Target sequence, a putative addiction module antidote protein from Gammaproteobacteria: MKTQQFDVSKYLDNDEMIAEYLKVAIEENDMSYFMLALGNVAKAKGMTQIAKDTGLGRESLYKAISGASQPKLDTVSKILNAIGLSLDIKQGSVSH

Starting binder sequence, a nanobody (VHH) of 112 residues: EVQLVESGGGLVQAGGSLRLSCVASGITGNLGYMAWYRQPPGNERDWVATIDLFLKFYADSVKGRFTVSRDNAKNTLYLQMNSLEPEDTATYYCWDQYRKIWGQGTLVTVSS

The site combines the target's N-terminal segment (K2 to F6), its loop residues L12 and D30, and a helical surface spanning V8 to N40 that mixes aromatic, aliphatic and acidic side chains. All structures and binding outcomes here are computed, and none is measured. Nanobody numbering is sequential along the chain, and every mutation is in the nanobody. The starting design, which has no reliably predicted binding mode, is the first lead.

## Variant 1: position 98

The predicted effect of Y to V at position 98, in CDR3, is neutral. Neither the aromatic ring nor the small branched side chain gives a dependable pose, so contacts cannot be compared. The starting design remains the current lead.

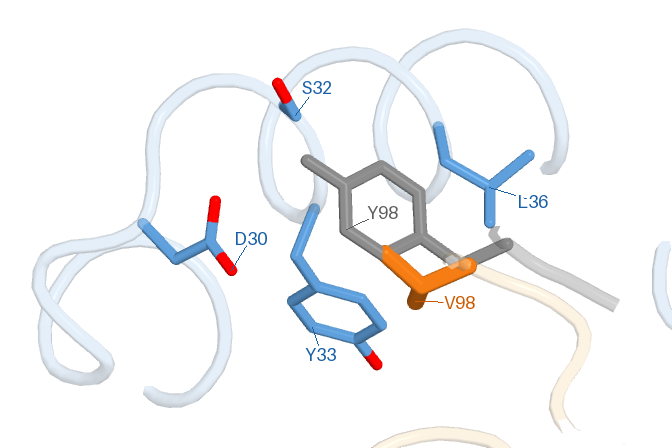
Y to V at position 98 near target D30, S32, Y33 and L36, with the old side chain gray, the new one orange and target residues blue. The close-ups each come from a single predicted structure, whose polar contacts are dashed; the discussion ignores those that don't recur across predictions.

## Variant 2: positions 33 and 52

Combining Y to R at position 33 (CDR1) with D to G at position 52 (CDR2) is predicted to reduce affinity. The pair adds a positive charge and removes a negative one, but the pose stays uncertain and no contact explains the decline. Both mutations are dropped.

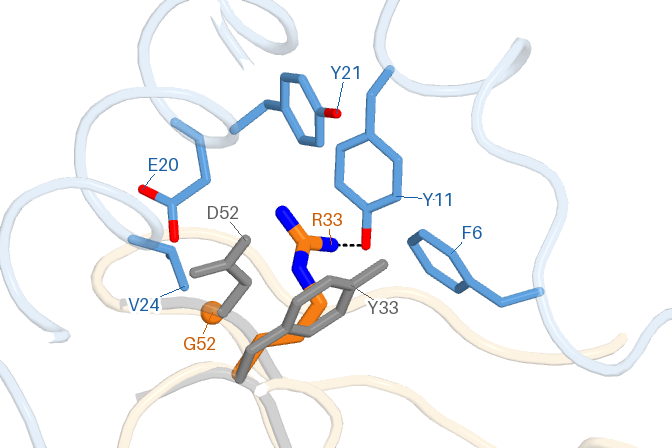
Y to R at position 33 and D to G at position 52, with the old binder laid onto the new pose, near target F6, Y11, E20, Y21 and V24.

## Variant 3: position 55

Applied to the current lead, L to Q at position 55 disfavors binding in the prediction. A polar amide replaces a hydrophobic CDR2 side chain, though without a trustworthy pose the cause is unresolved. L55 stays.

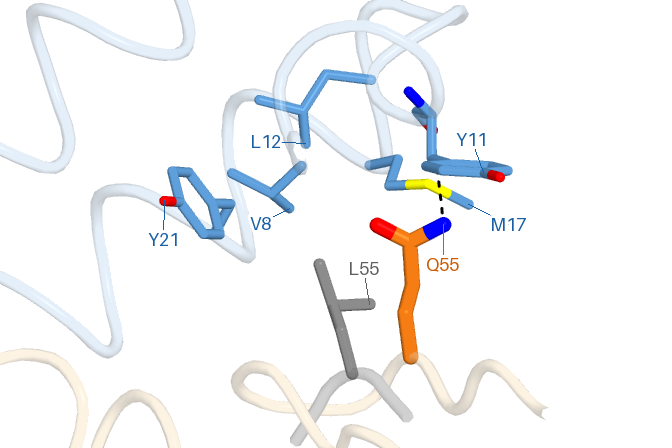
L to Q at position 55 near target V8, Y11, L12, M17 and Y21.

## Variant 4: positions 32 and 33

G to L at position 32, together with Y to H at position 33, is a predicted improvement. A defined pose emerges, in which binder L32 lies against target E28 and Y33, and binder H33 meets target V8. Leucine supplies nonpolar surface that glycine lacks, and histidine is a smaller ring than tyrosine. Either could help CDR1 settle, and their contributions cannot be separated. This variant becomes the current lead.

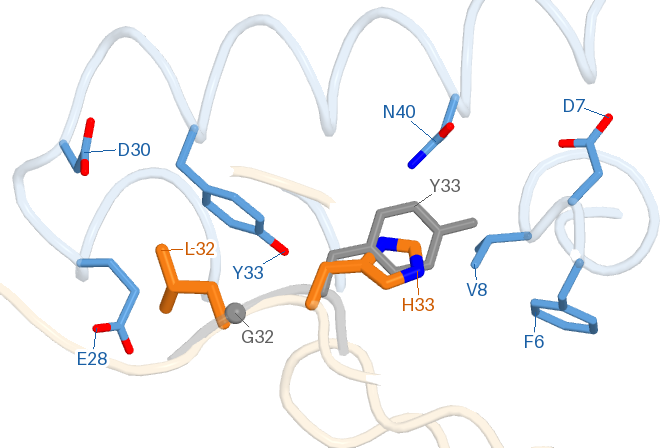
G to L at position 32 and Y to H at position 33 near target V8, E28, D30 and Y33.

## Variant 5: position 97

The computed effect of Q to E at position 97 is neutral. Both CDR3 side chains only graze target Q5, so the added charge appears to have little to act on. The current lead keeps Q97.

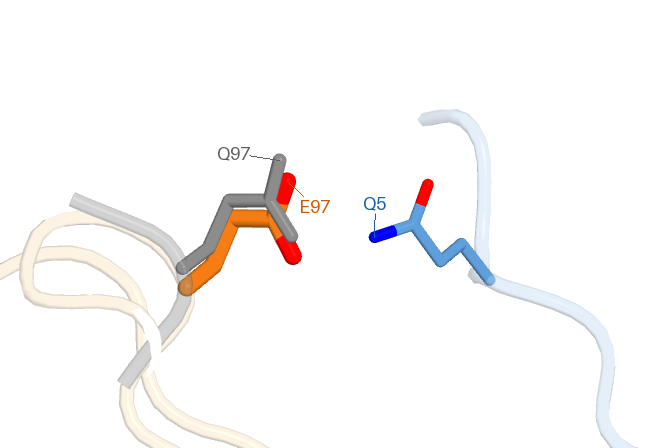
Q to E at position 97 beside target Q5.

## Variant 6: position 98

With the new CDR1 in place, Y to V at position 98 is predicted to enhance affinity. Binder Y98 hydrogen-bonds to target D30 and contacts D30, S32, Y33 and L36, whereas valine touches only Y33. In exchange, binder L32 gains target D30, and binder H33 gains target Y33 and L36.

The smaller side chain plausibly lets CDR1 close onto surface that the tyrosine occupied. That would also explain why the same mutation is neutral in the starting design, which lacks L32 and H33. V98 is carried forward.

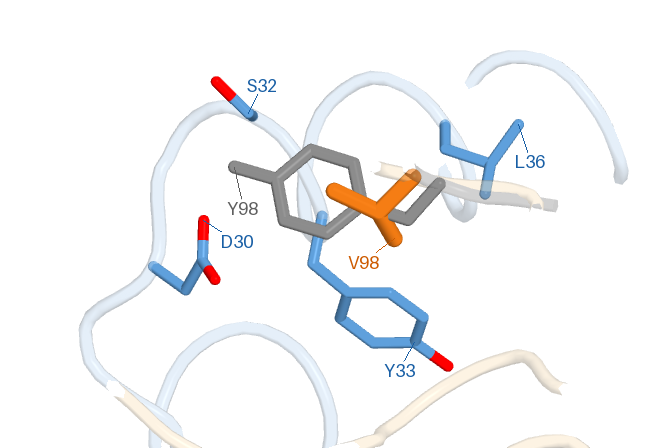
Y to V at position 98 near target D30, S32, Y33 and L36.

## Variant 7: position 57

Applied to the current lead, F to V at position 57 strongly disfavors predicted binding. The CDR2 phenylalanine packs against target F6, V8 and Y11, and valine loses V8. Binder H33 also parts from target Y33, and binder T50 from target F6. New contacts from binder Y37 to target Q4, including a backbone hydrogen bond, and from binder F54 to target M17 do not compensate. This hydrophobic patch seems to need the reach of a large ring, and F57 stays.

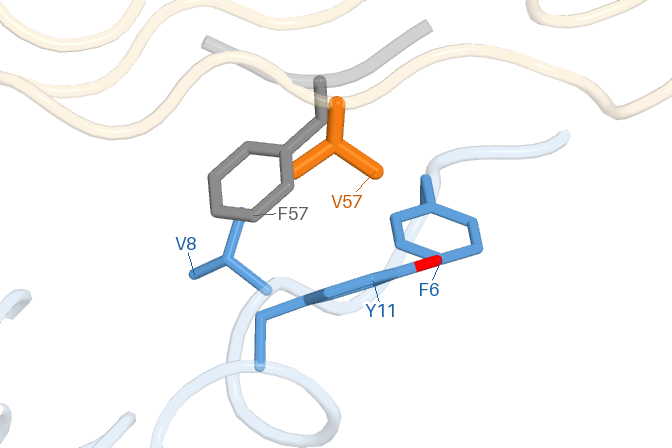
F to V at position 57 near target F6, V8 and Y11.

## Variant 8: position 97

Q to E at position 97, now alongside V98, is a probable wash in the model. Glutamine here rests against target L36, and the similarly shaped glutamate does the same. Q97 is retained.

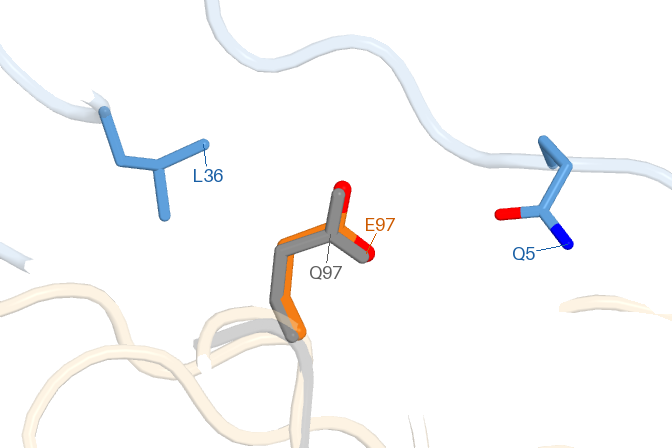
Q to E at position 97 near target Q5 and L36.

## Variant 9: positions 52 and 53

The predicted effect of D to L at position 52 with L to K at position 53 is detrimental. Binder D52 hydrogen-bonds to target Y21 and Y33, while leucine keeps only nonpolar contact with Y21. Binder L53 covers target Y21, V24, A25 and Y33, while lysine retains V24 and forms a salt bridge with E27.

The pose shifts, drawing CDR1 toward target E27. Binder N30 trades its hydrogen bond to target E28 for one to the E27 backbone, and binder L32 leaves target D30 and Y33 for V24 and E27. The salt bridge apparently does not repay these losses. Neither mutation is kept.

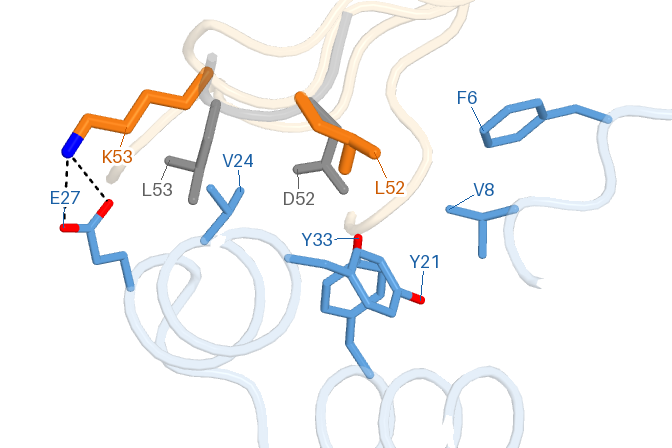
D to L at position 52 and L to K at position 53, with the old binder laid onto the new pose, near target Y21, V24, E27 and Y33.

## Variant 10: position 55

L to R at position 55 greatly reduces modelled affinity. Leucine sits against target Y21, whereas arginine only brushes Y11, L12 and M17. Although binder V98 gains target S32, binder H33, D52 and L53 lose packing against target Y33, Y21 and A25, respectively. Taken with the glutamine result, this suggests that polar side chains suit this nonpolar spot poorly. The current lead is unchanged.

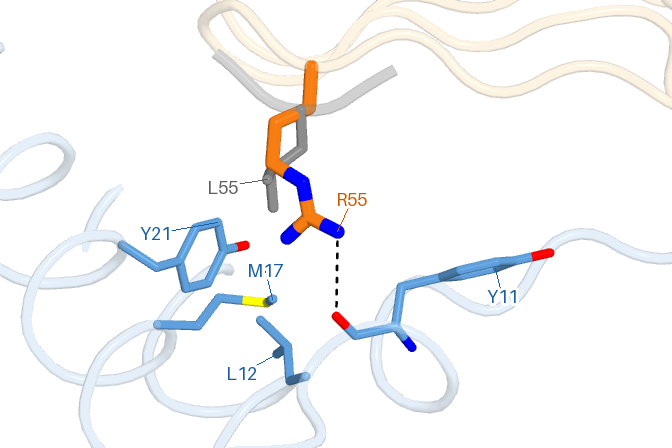
L to R at position 55 near target Y11, L12, M17 and Y21.

## Variant 11: position 53

Applied to the current lead, L to W at position 53 strongly disfavors binding in the prediction. Leucine fits among target Y21, V24, A25 and Y33, but with tryptophan no reliable pose remains. The indole is probably too bulky for that space, and L53 stays.

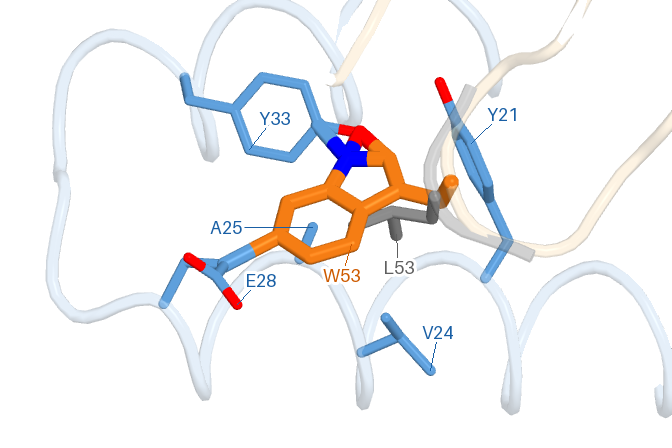
L to W at position 53 near target Y21, V24, A25, E28 and Y33.

## Variant 12: positions 52 and 55

D to Y at position 52, with L to I at position 55, is a large predicted impairment. Both original residues contact target Y21, and D52 hydrogen-bonds to it and to target Y33. The variant has no well-defined pose. Replacing a small carboxylate with a ring may crowd the two tyrosines, but isoleucine's different branching could also contribute. Both mutations are dropped.

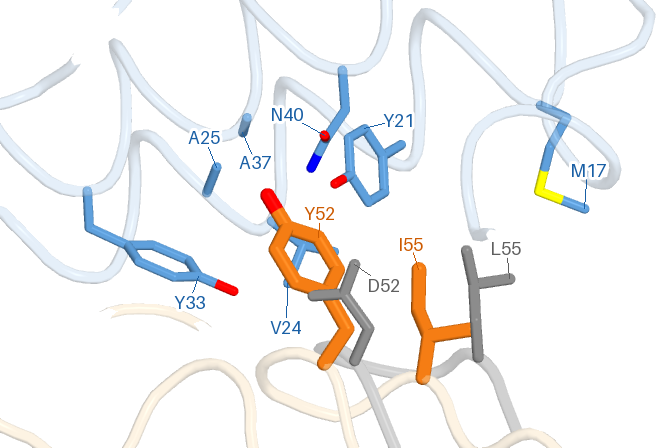
D to Y at position 52 and L to I at position 55 near target M17, Y21, V24 and Y33.

## Variant 13: positions 52 and 98

The computed effect of D to E at position 52 with V to Y at position 98 is detrimental. Glutamate preserves the hydrogen bonds to target Y21 and Y33. The restored Y98 again hydrogen-bonds to target D30 and contacts D30, Y33 and L36, while binder L32 loses target D30, and binder H33 and Q97 lose target L36. This fits the earlier inference that tyrosine displaces its neighbors, although a cost from the longer E52 cannot be excluded. D52 and V98 stay.

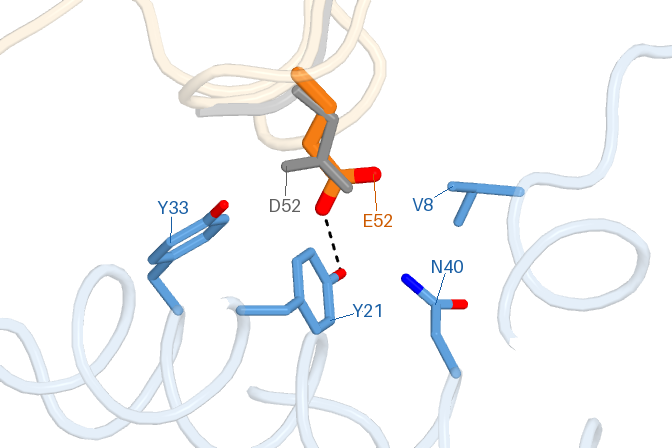
D to E at position 52 near target V8, Y21, Y33 and N40.

## Variant 14: positions 30 and 53

N to R at position 30, combined with L to Y at position 53, sharply reduces predicted affinity. In the current lead, N30 in CDR1 hydrogen-bonds to target E28, and L53 nestles between target Y21 and Y33. Arginine could in principle pair with E28, but the variant cannot be placed with confidence. The result resembles that of tryptophan at position 53, though the mutations are not separated here. Neither is kept.

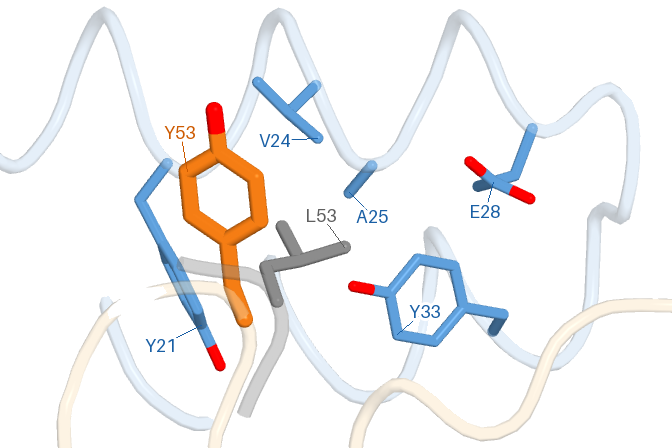
L to Y at position 53 near target Y21, V24, A25, E28 and Y33.

## Variant 15: position 50

Applied to the current lead, T to D at position 50 is expected to disfavor binding. Both CDR2 side chains touch target F6, but with aspartate, binder L32 loses target D30 and binder H33 loses target Y33 and L36. A carboxylate is probably a poor neighbor for the phenyl ring and may unsettle the adjacent CDR1. T50 is retained.

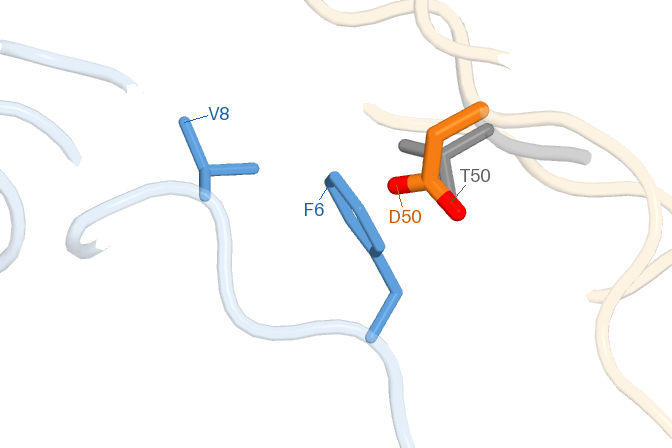
T to D at position 50 near target F6 and V8.

## Variant 16: position 54

F to R at position 54 is a large predicted impairment. The CDR2 phenylalanine lies across target E20, Y21 and V24, and with arginine the pose becomes uncertain. Despite the nearby acid, this stretch of helix appears to prefer a flat nonpolar surface to a complementary charge. F54 stays.

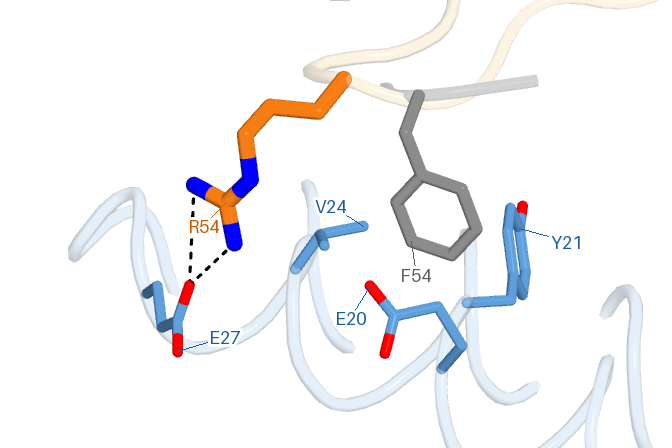
F to R at position 54 near target E20, Y21, V24 and E27.

## Variant 17: position 56

The predicted effect of K to I at position 56 is favorable. Neither CDR2 side chain makes a persistent contact with the target, and the one contact gained lies elsewhere, between binder V98 and target S32. The contacts do not explain the gain well. An indirect effect on loop shape, between L55 and F57, is possible. This variant becomes the current lead.

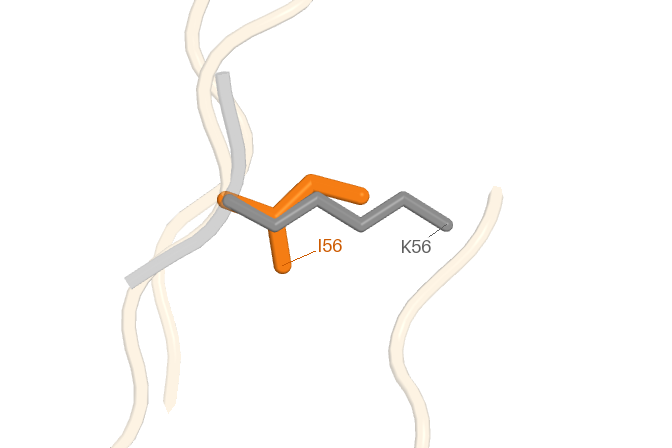
K to I at position 56, with no target residue close enough to be drawn.

## Variant 18: position 53

L to F at position 53 greatly reduces computed affinity. Leucine contacts target Y21, V24, A25, E28 and Y33, while phenylalanine keeps only V24 and E28. Together with the tryptophan and tyrosine variants, this suggests that the recess admits a branched aliphatic side chain but not an aromatic ring. L53 stays.

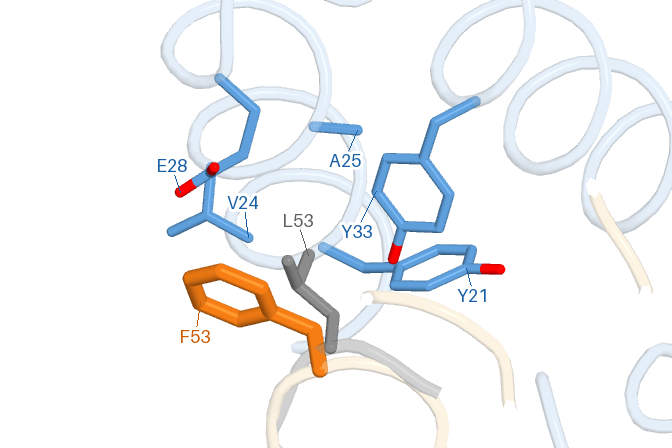
L to F at position 53 near target Y21, V24, A25, E28 and Y33.

## Final design and target preferences

The best design is variant 17, which carries G to L at position 32, Y to H at position 33, K to I at position 56 and Y to V at position 98. It is predicted to bind far better than the start, with moderate confidence in the modelled interface.

Final binder sequence: EVQLVESGGGLVQAGGSLRLSCVASGITGNLLHMAWYRQPPGNERDWVATIDLFLIFYADSVKGRFTVSRDNAKNTLYLQMNSLEPEDTATYYCWDQVRKIWGQGTLVTVSS

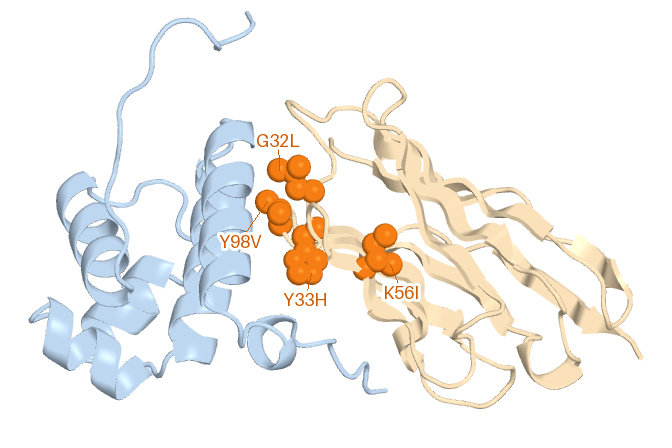
The whole final complex, with the target pale blue, the binder pale orange and side chains that differ from the start as orange spheres.

The predictions favor a largely hydrophobic CDR2 around target Y21: leucine at binder position 53, phenylalanine at 54 and leucine at 55, with a carboxylate at 52 to hydrogen-bond to target Y21 and Y33. On the patch formed by target F6, V8 and Y11, they favor a large ring at binder position 57, with uncharged T50 beside F6. Framework residues Y37, R45, W47 and W102 meet target T3 or F6, although their importance is untested.

Around target Y33, the favored arrangement is binder L32 and H33 with a small side chain at position 98, while binder N30 hydrogen-bonds to target E28. Isoleucine is preferred to lysine at position 56, and position 97 accepts glutamine or glutamate. The predictions argue against aromatic rings at 53, arginine at 54, glutamine or arginine at 55, valine at 57, aspartate at 50, and tyrosine at 98 once L32 and H33 are present. Although the site carries several acids, no variant that adds a positive charge improves predicted binding.